# Changing a helical minibinder against PemK, step by step

The target was the growth inhibitor PemK from Streptosporangiales: MSDHRFGEVWTVQLGDRQEDRLIVSGDFYHTLYGDNVLTAHVAPADMARSLTAFVVDVGDGQAAMVDRISTVAVTRLKSKVGNLPEAQLSDVRSMIGTIFGLTG

The starting binder had 90 residues: MEEELIKQFKKDFKETLKLIKEINKMKNLKKSKYKKILDDVLVDFFAAYAPFVNEFENQPEEEKEKFLEKDIKLLKELIKIAKEIKKKVS

Predicted structure:
Amino acid sequence: MSDHRFGEVWTVQLGDRQEDRLIVSGDFYHTLYGDNVLTAHVAPADMARSLTAFVVDVGDGQAAMVDRISTVAVTRLKSKVGNLPEAQLSDVRSMIGTIFGLTG
Amino acid sequence: MEEELIKQFKKDFKETLKLIKEINKMKNLKKSKYKKILDDVLVDFFAAYAPFVNEFENQPEEEKEKFLEKDIKLLKELIKIAKEIKKKVS
């Protein structure tokens, strides 16, 4: 149905600037809310680690901050940069579980 | 009207989280095909939760009811899926 999925890194257009974001919403959300995605902010890895413990490397010295999230309109998704490997996707899912107090 | 929708959202949120926690503790889950489905439920549960806590109060009043209705619909779908997982894993 949609061209975007959980775990993809996309360049997004925000007014006159562009930045990369990690998609942290899933297919059920995308099916029901066809016009939005939930994204985690991306920053240089050292900066991200200084700001939060919920950090996942996304390549090229960049990391996503899984607890620093905002909704983005699908129309602002400009180009797919890549997909996180399964190990990093597992880390993202574990961090979401930790936010909700899941153990193991 | 908005107050009743917030009450419904909180009820469905609590039910979804309760089901996720119960399923996550089940011994047969790790070896079953339903572990991935639970992970997908968790991701979309997060997607319903995070905009509510971060963005909802800043929405125009006319958009708040639409926001809540969509979140409740999503949570009810997740509850349905979670109940099916719990039944099949147990």

The site on PemK included a hydrophobic patch around Ile69, Ile96, Phe100 and Leu102, and an aromatic stretch bearing Phe28, Tyr29 and Tyr33. The binder's second helix spanned both, flanked by its first and third. All structures and binding outcomes here were computational estimates, with nothing measured. Each step altered the best design so far, called the parent.

## Step 1: P51N

Binder Pro51, in helix 2, rested against target Leu38. With asparagine there, predicted binding was far stronger, and this became the parent.

Asn51 hydrogen-bonded to target Tyr29 and Tyr33, while binder Asn54 gained a bond to the backbone of target Ile69. The benefit probably came from adding a polar amide, removing a proline that strained the helix, or both.

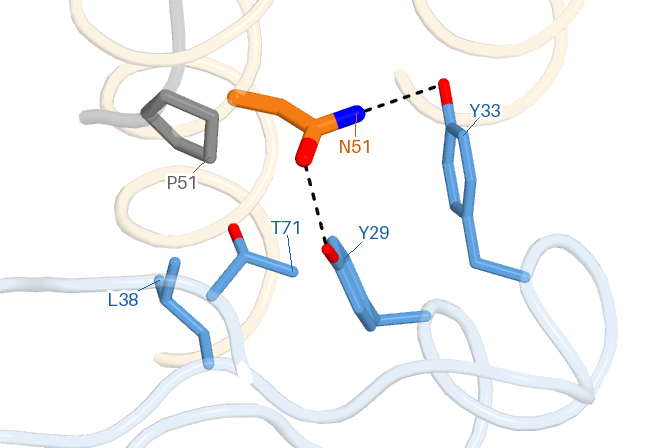
P51N beside target Tyr29, Tyr33 and Leu38, with the old side chain gray, the new one orange and target residues blue. In every panel, a dashed line is a polar contact in that particular model; the text counts only contacts that most of the models share.

## Step 2: L42I and F46L

In helix 2, Leu42 touched target Ile96 and Leu102, and Phe46 sat among target Val24, Ile69, Ile96 and Phe100. The variant ranked far lower and was dropped.

It had no reliable placement on PemK. Both replacements were hydrophobic, suggesting that shape mattered, though either could have been responsible.

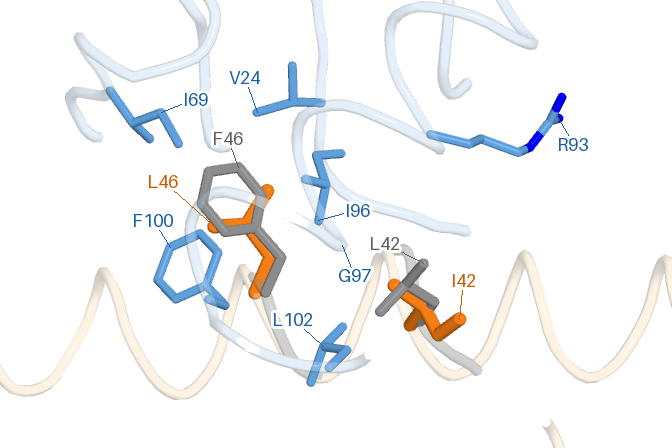
L42I and F46L near target Val24, Ile69, Ile96, Phe100 and Leu102.

## Step 3: F46Q

Binder Phe46 alone became glutamine, within the same hydrophobic patch. The predicted effect was strongly negative, so the parent stayed.

Gln46 still reached target Ile69, Ile96 and Phe100 but lost Val24. A polar amide was probably a poor substitute for a ring in such greasy surroundings.

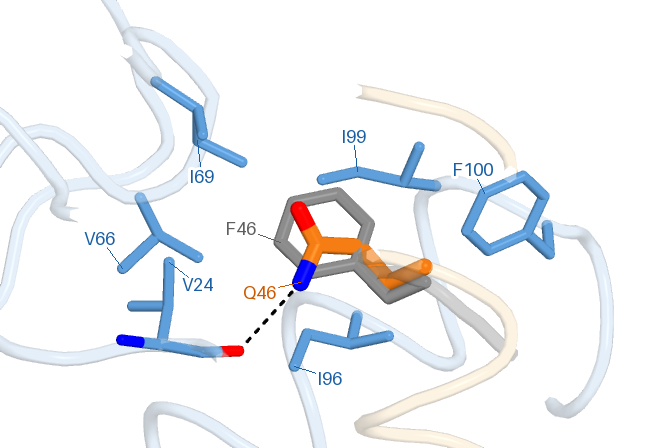
F46Q among target Val24, Ile69, Ile96 and Phe100.

## Step 4: D71N and E77L

In helix 3, Asp71 hydrogen-bonded to target Tyr33, while Glu77 had no lasting target contact. Computed binding went up, and both changes were kept.

Asn71 preserved the bonds, and Leu77 settled against target Phe28. Covering that ring with a nonpolar side chain plausibly helped, but neither change was tested alone.

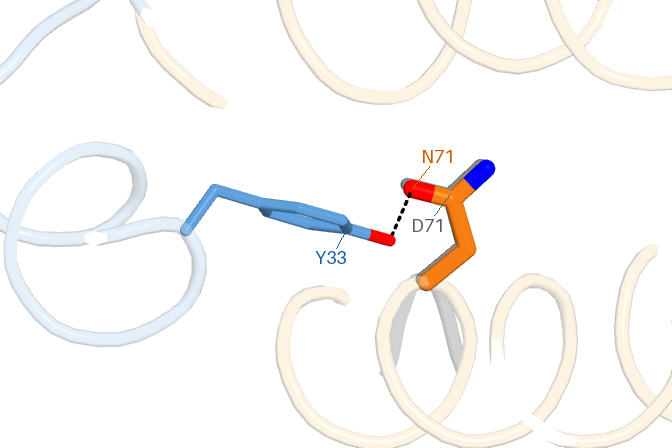
D71N next to target Tyr33.

## Step 5: E55D

Glu55, in helix 2, leaned on target Thr71 and hydrogen-bonded to it. The aspartate version ranked higher and became the parent.

Asp55 kept the bond without the packing, and binder Asn51 lost its bond to target Tyr29. A shorter side chain may be easier to hold still, but the contacts did not explain the gain.

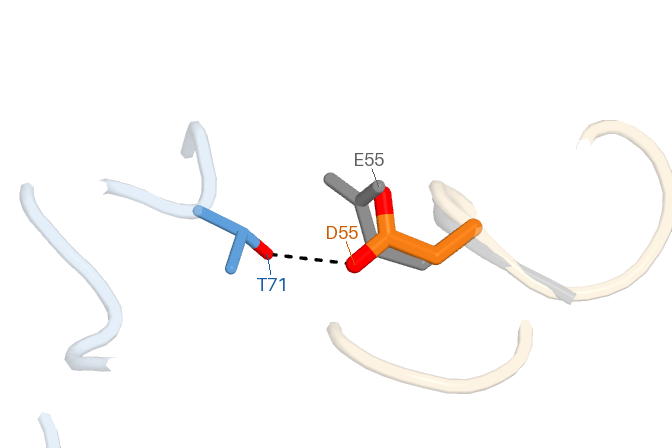
E55D next to target Thr71.

## Step 6: D44K and L77W

Asp44, in helix 2, hydrogen-bonded to the backbone of target Gly26, Phe28 and Tyr29, and binder Leu77 touched that same Phe28. Predicted binding was far weaker, and both changes were discarded.

No dependable complex emerged. Aspartate suits the exposed backbone NH groups where a target helix begins, and lysine cannot accept their hydrogen bonds. The bulky tryptophan may also have interfered.

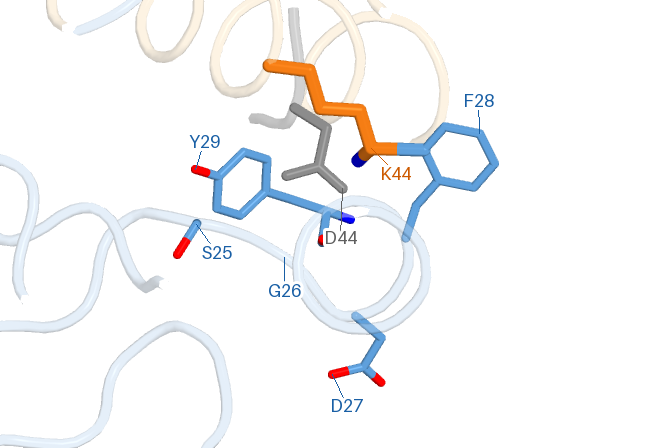
D44K beside target Gly26, Phe28 and Tyr29.

## Step 7: D44N and K70M

Here the backbone-binding Asp44 became asparagine, while binder Lys70, lying against target Tyr33, became methionine. Computed binding fell sharply, leaving the parent in place.

The binder's position was uncertain. Asparagine resembles aspartate in shape, so the charge may have mattered, although K70M clouded that reading.

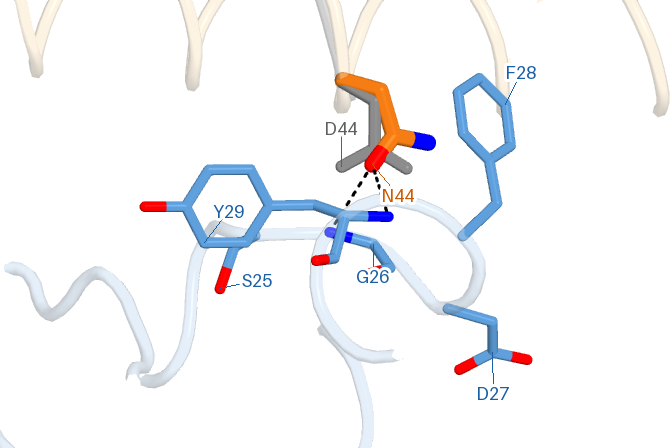
D44N beside target Gly26, Phe28 and Tyr29.

## Step 8: D39G and F46R

In helix 2, Asp39 touched target Arg93, and Phe46 occupied the hydrophobic patch. This pair ranked far lower and was set aside.

The prediction gave no trustworthy arrangement. Burying arginine's charge was probably costly, and glycine could have loosened the helix.

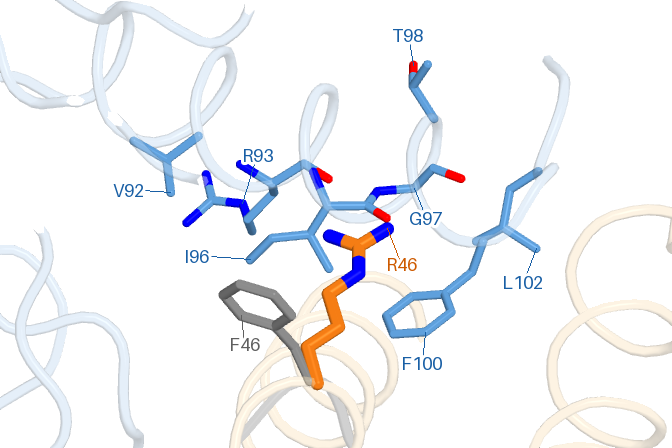
F46R laid onto the parent's pose, near target Arg93, Ile96, Phe100 and Leu102.

## Step 9: F46W and D55F

Binder Phe46 grew to tryptophan in the patch, and Asp55, bonded to target Thr71, became phenylalanine. The predicted effect was negative, and neither was kept.

Trp46 traded target Val24 for Ile99. Phe55 gave up the hydrogen bond and met target Leu38, Ile69 and Ser70. Binder Ala47, Ala50 and Asn54 all lost contacts, suggesting that the added bulk displaced helix 2.

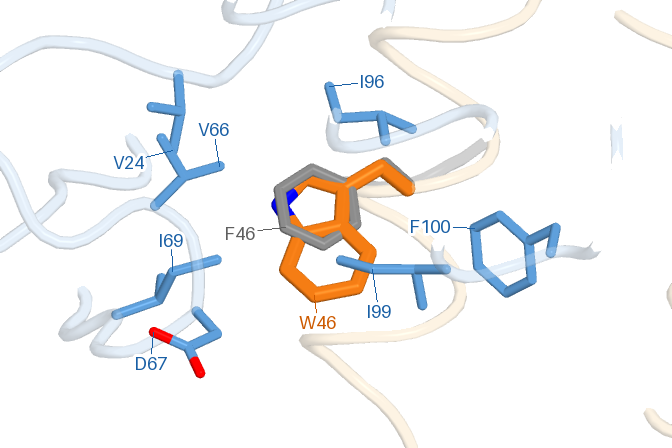
F46W among target Val24, Ile69, Ile96, Ile99 and Phe100.

## Step 10: I23V

Ile23, in helix 1, had no consistent contact with PemK. Trimming it to valine left predicted binding about the same, and the parent stood. Val23 also stayed out of the interface, which likely explained the indifference.

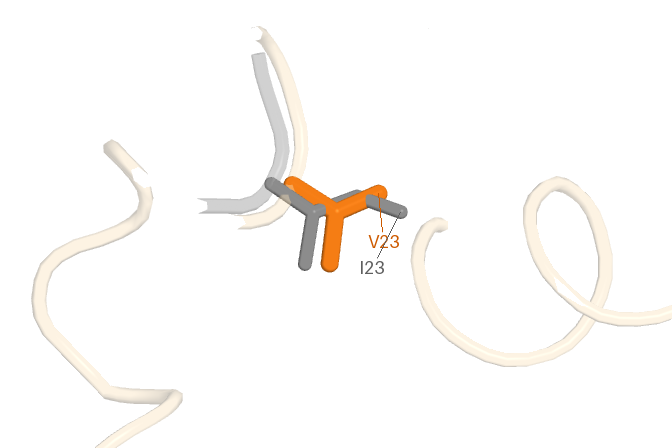
I23V, with no target residue close enough to draw.

## Step 11: E65D

Glu65, in helix 3, lacked a regular partner on the target. With aspartate, the ranking hardly moved, so the change was not adopted. Asp65 retained the charge and found no partner either.

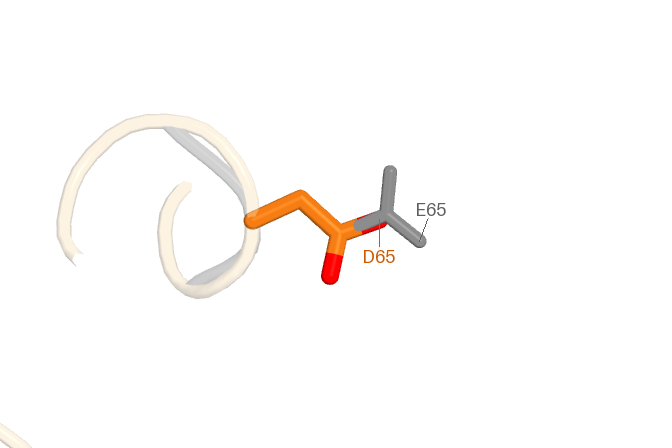
E65D, with no target residue within drawing range.

## Step 12: N51P and D55E

Binder Asn51 touched target Tyr29 and bonded to Tyr33, while binder Asp55 bonded to target Thr71. Restoring both starting residues sent computed binding far down, and the parent was retained.

No clear binding mode remained. The drop agreed with steps 1 and 5, though it did not reveal each change's share.

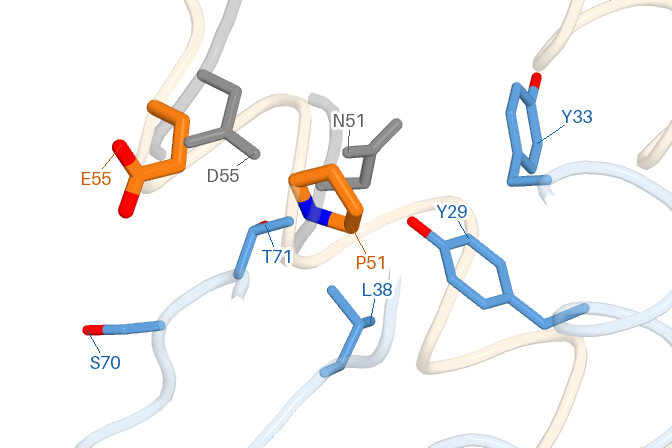
N51P and D55E near target Tyr29, Tyr33 and Thr71.

## Step 13: F45S

Phe45, in helix 2, lay against target Phe100. Serine made predicted binding weaker and was rejected.

Ser45 only grazed that ring, and binder Leu42 lost target Leu102. New contacts elsewhere, including binder Leu17 with target Leu102, apparently could not replace the aromatic packing.

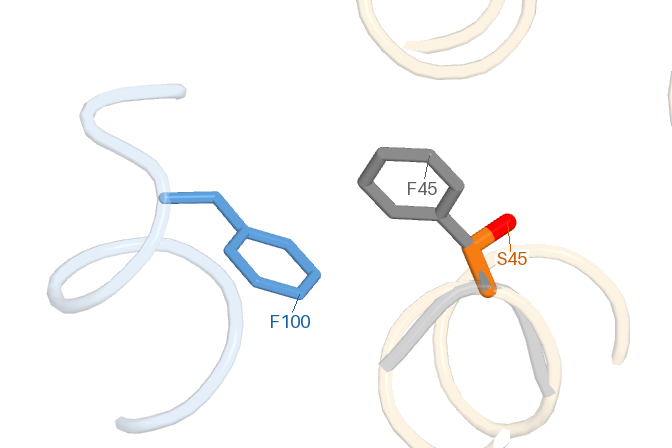
F45S next to target Phe100.

## Step 14: L38F and A82L

Neither the binder's Leu38, in helix 2, nor its Ala82, in helix 3, steadily touched PemK. Enlarging both had a positive predicted effect, giving a new parent.

Both stayed off the interface. However, binder Ile37 reached target Phe28, Phe46 reached target Ile99, and Asn51 regained its bond to target Tyr29. The larger side chains may have adjusted packing between the binder's helices, though their separate roles were unknown.

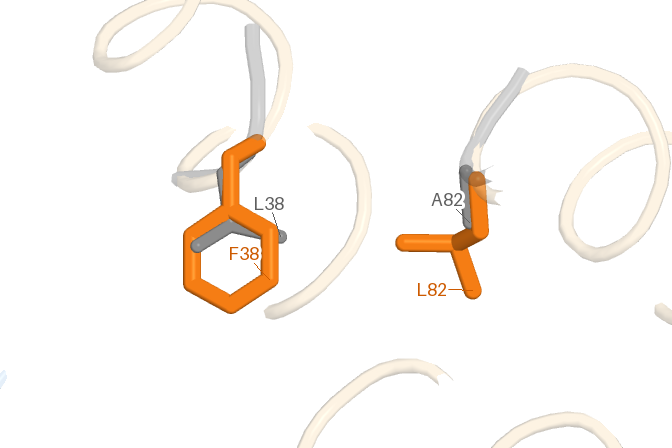
L38F and A82L, with no target residue near enough to show.

## Step 15: L17S and V43M

Leu17, in helix 1, just brushed target Phe100, while Val43, in helix 2, nestled against target Phe6, Ser25 and Arg93. The variant ranked far lower and was abandoned.

It could not be placed with confidence. Methionine may have been too long for its niche, or serine may have weakened the binder's core.

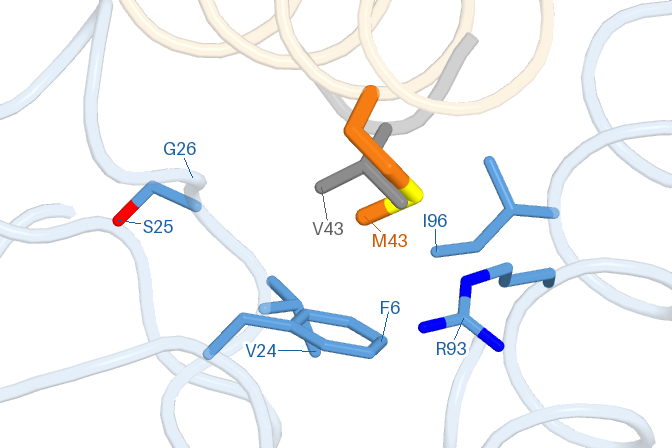
V43M near target Phe6, Ser25 and Arg93.

## Step 16: V43S

Binder Val43 alone became serine in that same niche. Predicted binding was much weaker, so valine stayed.

Again the complex was poorly defined. Serine is smaller and polar, suggesting that this spot needed valine's compact hydrophobic bulk.

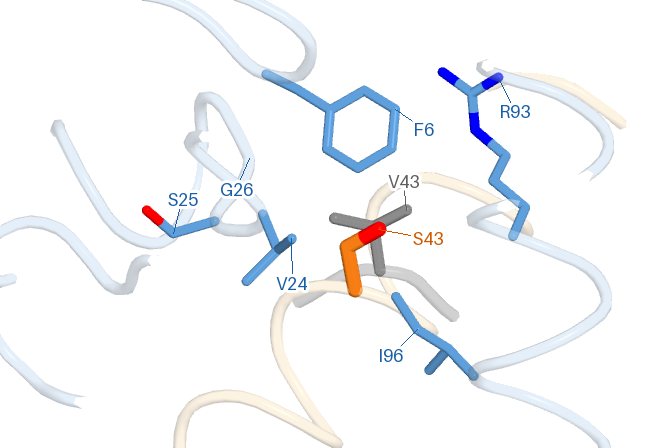
V43S near target Phe6, Ser25 and Arg93.

## Step 17: K70R and N71H

In helix 3, Lys70 rested on target Tyr33 and Asn71 hydrogen-bonded to it. Computed binding was essentially unchanged, and the parent was kept.

Both replacements touched and bonded to that tyrosine, and Arg70 formed a salt bridge with target Asp35, while binder Phe46 lost target Val66. The extra polar contacts may have gained little over contact with water.

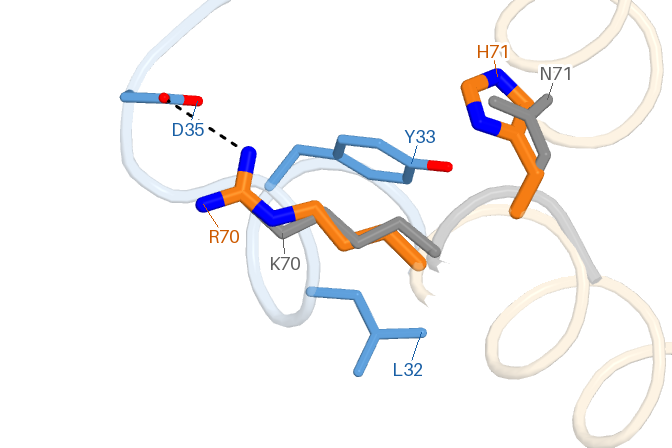
K70R and N71H beside target Leu32, Tyr33 and Asp35.

## The resulting design

The best design came from step 14 and ranked far higher than the start. It carried L38F, P51N, E55D, D71N, E77L and A82L.

Its sequence was: MEEELIKQFKKDFKETLKLIKEINKMKNLKKSKYKKIFDDVLVDFFAAYANFVNDFENQPEEEKEKFLEKNIKLLKLLIKILKEIKKKVS

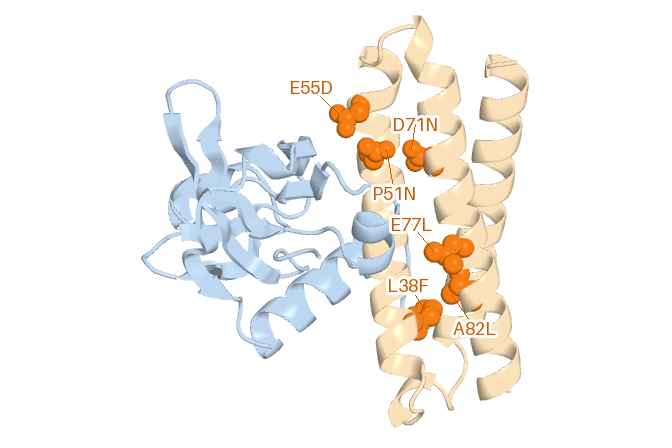
The whole final complex, with PemK pale blue, the binder pale orange and changed side chains as orange spheres.

## What PemK wants from a binder

The predictions favored an interface built around binder helix 2: a compact valine at 43, an aromatic ring at 45 against target Phe100, and phenylalanine at 46 in the hydrophobic patch. A polar replacement at any of these was enough to weaken predicted binding. Binder Asp44 appeared to anchor the start of a target helix, although it was only changed alongside other residues.

Farther along the binder, the predictions preferred asparagine at 51, facing the target's tyrosines, and a short aspartate at 55 for target Thr71. They also favored two pairs: Asn71 with Leu77, facing target Tyr33 and Phe28, and Phe38 with Leu82, away from direct contact.

They argued against proline at 51 and, less cleanly, against removing the charge at 44, lengthening 43 or resizing 46. Extra hydrogen bonds and a salt bridge around binder positions 70 and 71 brought no clear predicted gain.